The target is RNA polymerase subunit sigma-24 from unclassified Candidatus Omnitrophota.

Target sequence: MIDEDVKLMLKFKAGDRSAFEALLDKYHAPIINFIYRFLGDKTESEDFAQEVFLRIYRSASNYTPQAKFSTWIYRIAKNLALNELRRKKTQKTSSIEEMVSTEEGERQRQFPDDKPSALQELERQDLIDAVRKAIDPLPPNQKTAVILSRYEGLSYEEIAEVIGCSVSAVKSLLSRAREALKERLSFYVKGH

Starting minibinder: SLLDDLIEAFEPFVAYLENPGAVTDEQHERIMRRLLRSLRAYVEAQRGRGNPFQIAFLKKITRTMIDHARNPDVRRQLEEILRMLEEDEANQ

Structure prediction before any mutation:
């Protein structure tokens, strides 16, 4: 059976613009959230998500379905996010430290407007941050595999397609990532 | 180990915190009970031995679980664990 998203993309290729709007509605939030897990910045993540959809839009005239639409769009999103992380590392090495953003400090002080408890939200965010900090230093393919498996719910076959490796390699990436996560999270539990 | 069990149970709970809509009610109950079980085992094994940072982190997990508990029995057990941690903190 043909993937429903592939059907929408083929309709869009044929001139049905409402089909593209349906794809945008379905993937807009997931793609922003996916990119955010690499970049940690909502504004950057929205900008890169927009670029993902522009690439999808521009590719319509030459679109030939070869894989699930979801693996294709996540591959584009992954490549954009990883390229940006690489640029940020290069900028850090070249003394970008002198241009420290203040966004980080102000975000730590802000709470939701509608507060069941400011403390509850701070503690929730601290737990999320502990896991994010454990994921951040993972090698790129391990990080991608963990994010796709854990947060996006992709199968091993789908992850292999996004990364461009074998299913066996995905299993190895996830095994190594799991061990690294356990090691780093044990630091928090042991009180370091 | 008890620590490994706790960490493995903790990760799904944090994934739930980031995206609650991605889990069914049955999955939520399984996540909560698995973490409750591993947390209780770890806290009981560490009674009177934890350092302040460890106790603070375990209290944060416990309080956040209480905030998300739907089952009254699970909530009561978490409140008991929180009291154990507060006692350990006071005895430092």
């Amino acid at each position: 059976m043909i993937d429903e998203d592939v059907k929408l993309m083929l309709k869009f290729k044929a001139g049905d613009r409402s089909a593209f709007e349906a794809l945008l509605d379905k993937y807009h939030a997931p793609i922003i959230n996916f990119i955010y897990r690499f970049l940690g910045d909502k504004t950057e993540s929205e900008d890169f998500a927009q670029e993902v959809f522009l690439r999808i839009y521009r590719s319509a005239s030459n679109y030939t379905p070869q894989a699930k639409f979801s693996t294709w769009i996540y591959r584009i999103a992954k490549n954009l996010a990883l390229n940006e992380l690489r640029r940020k590392k290069t900028q850090k090495t070249s003394s970008i430290e002198e241009m420290v953003s203040t966004e980080e400090g102000e975000r730590q002080r802000q709470f939701p407007d509608d507060k069941p408890s400011a403390l509850q939200e701070l503690e929730r965010q601290d737990l999320i941050d502990a896991v994010r900090k454990a994921i951040d230093p993972l090698p790129p393919n391990q990080k991608t595999a963990v994010i796709l498996s854990r947060y996006e719910g992709l199968s091993y076959e789908e992850i292999a397609e996004v990364i461009g490796c074998s299913v066996s390699a995905v299993k190895s990436l996830l095994s190594r990532a799991r061990e690294a996560l356990k090691e780093r999270l044990s630091f928090y539990v042991k009180g370091h | 180990s008890l620590l490994d069990d706790l960490i493995e149970a903790f990760e799904p709970f944090v994934a739930y915190l980031e995206n609650p809509g991605a889990v069914t009610d049955e999955q939520h109950e399984r996540i909560m009970r698995r973490l409750l079980r591993s947390l209780r085992a770890y806290v009981e094994a560490q009674r009177g031995r934890g350092n302040p940072f460890q106790i603070a982190f375990l209290k944060k997990i416990t309080r956040t679980m209480i905030d998300h508990a739907r089952n009254p029995d699970v909530r009561r057990q978490l409140e008991e664990i929180l009291r154990m941690l507060e006692e350990d903190e006071a005895n430092q």

All structures and effects on binding are computed, not measured, and reflect a structure prediction model's assessment of the interface.

## Step 1

Problem: What follows from the binder changes Asp4Asn in helix 1 and Tyr42Lys in helix 2?

Solution: The pair is predicted to weaken binding greatly, so the starting design remains the running best. Originally, Asp4 touches target Lys182 and Tyr42 touches target Val189. The variant cannot be placed reliably, and neither change can be blamed separately.

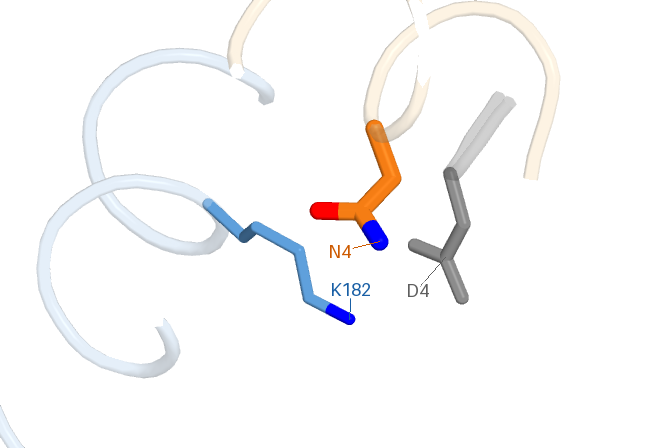
Asp4Asn is overlaid on the earlier pose, with the old side chain gray, the new one orange and target Lys182 blue. Each close-up shows one of several predicted models, with close polar atoms joined by dashes; only those that persist from model to model count as bonds in the text.

## Step 2

Problem: How does Lys60Tyr, in helix 3, fare?

Solution: It is predicted to be severely damaging and is dropped. Lys60 lies against target Glu123, Asp126 and Leu127, forming a salt bridge with Asp126. Tyrosine's placement is uncertain, but a bulky neutral ring probably suits this acidic patch poorly.

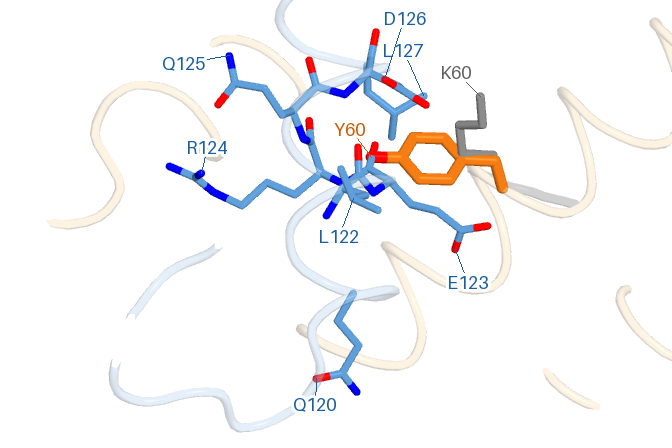
Lys60Tyr is overlaid on the earlier pose near target Glu123, Asp126 and Leu127.

## Step 3

Problem: What does Phe57Leu do in helix 3?

Solution: Predicted binding weakens sharply, so phenylalanine stays. Its ring contacts target Leu127, Ala130, Tyr188 and Val189. Leucine's short, branched shape may fit this hydrophobic surface badly, though no dependable structure shows how.

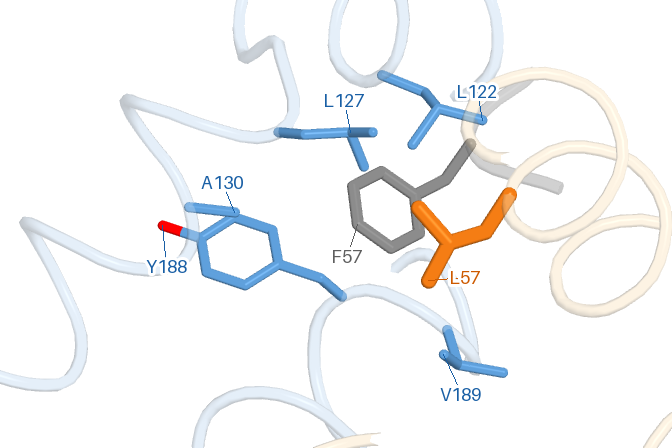
Phe57Leu appears with target Leu127, Ala130, Tyr188 and Val189.

## Step 4

Problem: What comes of combining Pro12Asn in helix 1 with Asp25Pro in helix 2?

Solution: The combination is predicted to be advantageous and becomes the running best. Neither original residue contacts the target steadily, nor does Pro25, and Asn12 only grazes target Arg150. Some contacts elsewhere disappear, so contacts do not explain the gain. Removing a proline may steady helix 1, but neither change is tested alone.

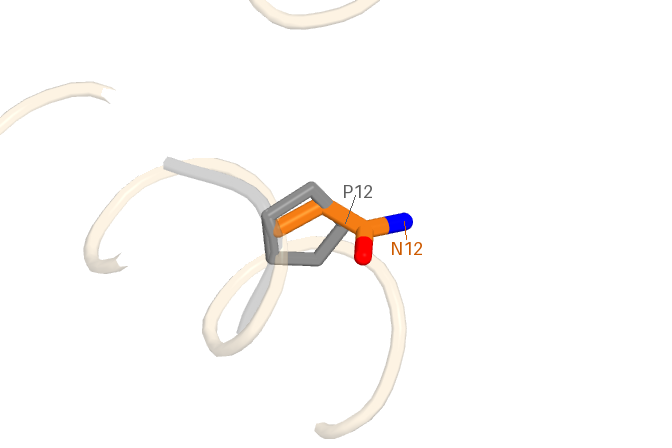
Pro12Asn is shown with no target residue near enough to draw.

## Step 5

Problem: How does Leu17Lys, in helix 1, affect the design?

Solution: This change is predicted to be very damaging and is discarded. Leu17 makes a backbone hydrogen bond with target Arg124 and rests against target Ile128. The variant's position is unresolved; a charge plausibly suits that nonpolar contact poorly.

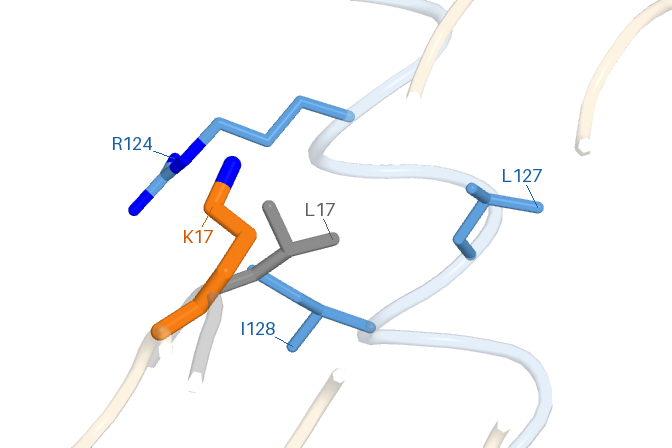
Leu17Lys is overlaid on the earlier pose beside target Arg124, Leu127 and Ile128.

## Step 6

Problem: What about the opposite charge, Leu17Glu?

Solution: It too is predicted to weaken binding greatly, and leucine stays. Again no reliable complex emerges. Since both charges fail, losing hydrophobic contact with target Ile128 is a likelier cause than repulsion from target Arg124.

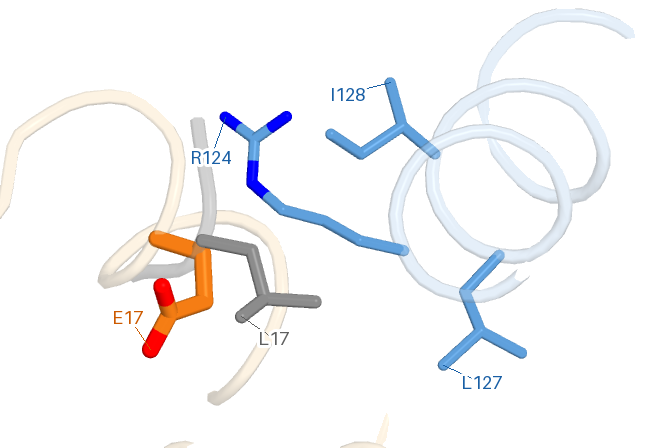
Leu17Glu is overlaid on the earlier pose beside target Arg124, Leu127 and Ile128.

## Step 7

Problem: What is the effect of Asp4Ser, early in helix 1?

Solution: Serine is predicted to be tolerated, leaving the running best unchanged. Asp4 here forms a salt bridge with target Lys182, which serine scarcely reaches. That bridge seems dispensable, casting suspicion on Tyr42Lys in step 1.

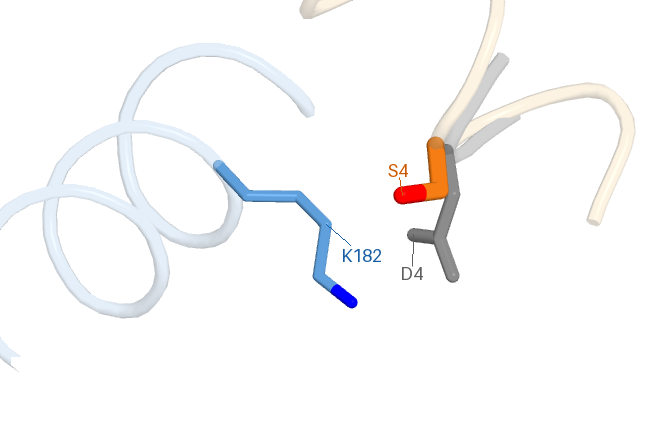
Asp4Ser is shown beside target Lys182.

## Step 8

Problem: How does Glu11Met, in helix 1, compare with the running best?

Solution: It is predicted to strengthen binding and is kept. Both side chains contact target Arg150, Leu181 and Leu185. Methionine gives up a salt bridge to Arg150, but binder Glu8 gains one. A nonpolar chain probably suits the two leucines better while Glu8 pairs the charge.

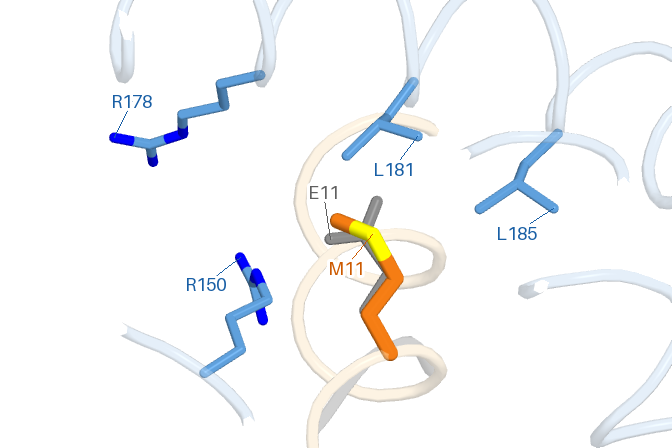
Glu11Met appears among target Arg150, Arg178, Leu181 and Leu185.

## Step 9

Problem: What does Ala15Val do, one helical turn along?

Solution: Valine is predicted to be advantageous and joins the running best. Alanine touches target Tyr151, whereas valine also reaches target Arg150, and binder Leu17 gains contact with target Leu127. The extra methyl groups may fill spare room.

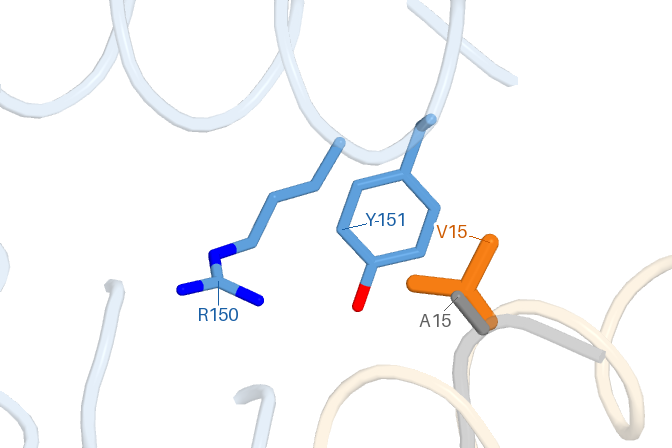
Ala15Val is shown with target Arg150 and Tyr151.

## Step 10

Problem: What follows from Phe53His in helix 3?

Solution: Predicted binding is about the same, and the change is not kept. Either ring touches target Gly191, suggesting that this spot accepts some polarity, although binder Asn51 and Phe57 lose some contact.

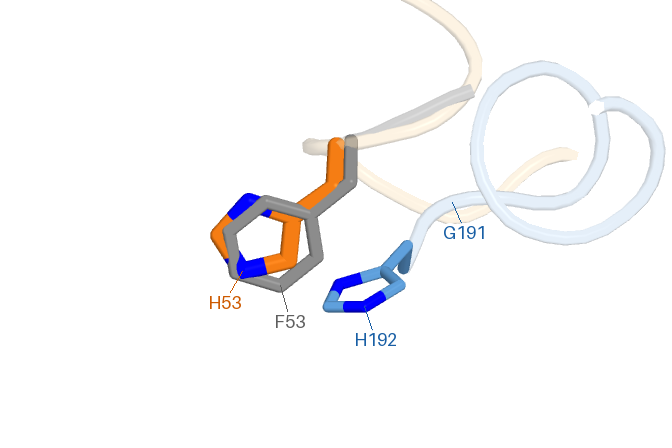
Phe53His appears near target Gly191 and His192.

## Step 11

Problem: How does Asn51Met, in a binder loop, fare?

Solution: It is predicted to be tolerated but is not adopted. Asn51 hydrogen-bonds to the backbone of target Lys190 and touches target Gly191, while methionine makes no lasting contact. New contacts from binder Leu3 and Leu58 to target Ser186 and Val189, respectively, may compensate.

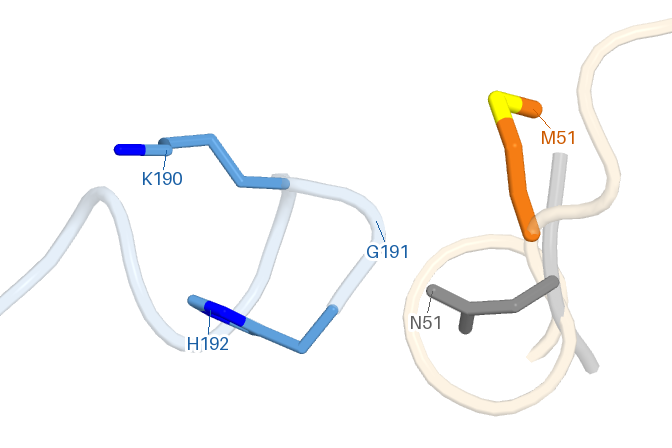
Asn51Met is shown near target Lys190, Gly191 and His192.

## Step 12

Problem: What happens with Asn51Thr and Phe57Met together?

Solution: The pair is predicted to be neutral, so the running best stands. Thr51 loses the hydrogen bond and merely brushes target Lys190. Of phenylalanine's partners, Met57 retains only target Tyr188. The contacts do not explain this tolerance; perhaps flexible methionine adapts where leucine cannot.

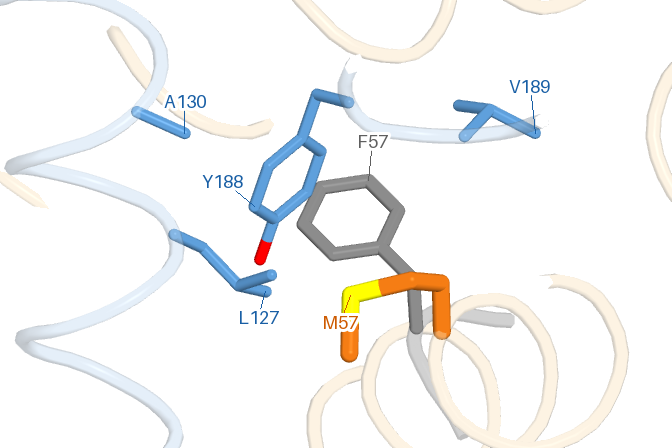
Phe57Met appears with target Leu127, Ala130, Tyr188 and Val189.

## Step 13

Problem: What results from Asp4Glu in helix 1 plus Arg63His in helix 3?

Solution: Together they are predicted to be tolerated, and neither is carried forward. Glu4 adds a salt bridge to the existing contact with target Lys182 but approaches the like-charged target Glu179. His63 replaces a salt bridge to target Glu123 with a hydrogen bond and close contact. Gains and losses may cancel.

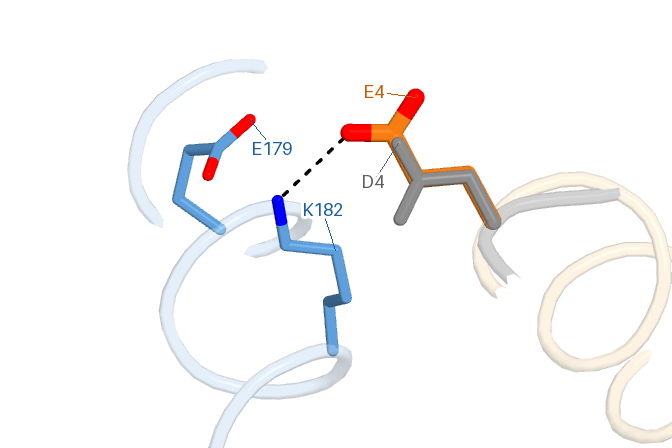
Asp4Glu is shown with target Glu179 and Lys182.

## Step 14

Problem: How does the design respond to Met11Asp with Arg63Lys?

Solution: These changes are predicted to be severely damaging and are dropped. Asp11 forms a salt bridge with target Arg150, but binder Glu8 loses its own, and methionine's contacts with target Leu181 and Leu185 vanish. Lys63 hardly reaches target Glu123, arginine's salt-bridge partner. Uncovering the leucines may matter most, though the changes are not separated.

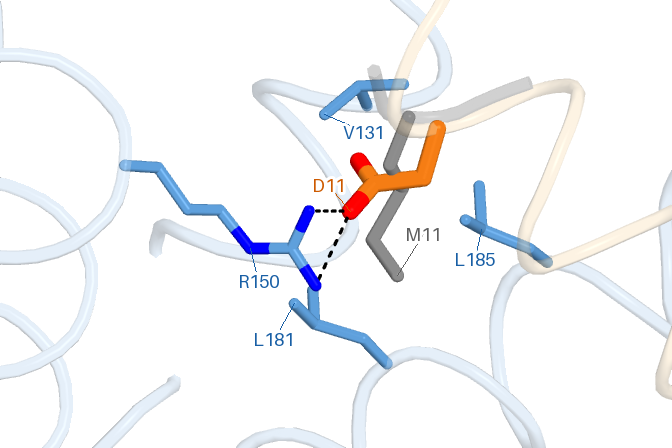
Met11Asp appears among target Val131, Arg150, Leu181 and Leu185.

## Step 15

Problem: What do Phe10Tyr and Val15Tyr do together in helix 1?

Solution: They are predicted to weaken binding and are not kept. Tyr10 retains contact with target Leu127 and Val131, adding a hydrogen bond to Leu127's backbone. Tyr15 still meets target Arg150 and Tyr151. However, binder Glu8, Met11 and Asn12 lose their previous interactions with Arg150, although Met11 gains a backbone hydrogen bond to it. Added bulk may disturb this cluster, but neither tyrosine is tested alone.

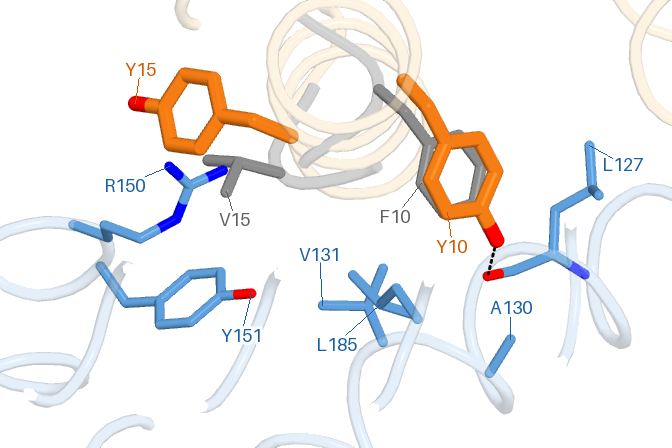
Phe10Tyr and Val15Tyr appear with target Leu127, Val131, Arg150 and Tyr151.

## The resulting design

The overall best comes from step 9 and carries Glu11Met, Pro12Asn, Ala15Val and Asp25Pro. It is predicted to bind far better than the start, with a confidently modelled interface.

Final sequence: SLLDDLIEAFMNFVVYLENPGAVTPEQHERIMRRLLRSLRAYVEAQRGRGNPFQIAFLKKITRTMIDHARNPDVRRQLEEILRMLEEDEANQ

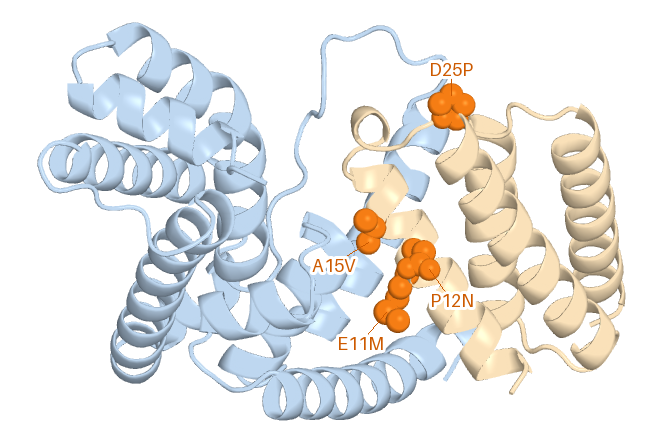
The final complex shows the target in pale blue, the binder in pale orange and the changed side chains as orange spheres.

## What this target wants

The predictions favor a hydrophobic face on binder helices 1 and 3. Phe10, Val14 and Leu17 cover the target's Leu127, Ile128 and Val131 patch, Met11 meets target Leu181 and Leu185, compact Val15 meets target Arg150 and Tyr151, and Phe57 reaches target Tyr188 and Val189.

Around that face, they favor complementary polar groups: binder Glu8 and Asn12 for target Arg150, Lys60 for target Asp126, and arginine or possibly histidine at 63 for target Glu123. Binder positions 4, 51 and 53 appear more forgiving.

They disfavor a charge at binder position 17, tyrosine at 60, leucine at 57 and probably an acid at 11. Lysine at 42 and tyrosines at 10 and 15 are also suspect, though only from paired changes.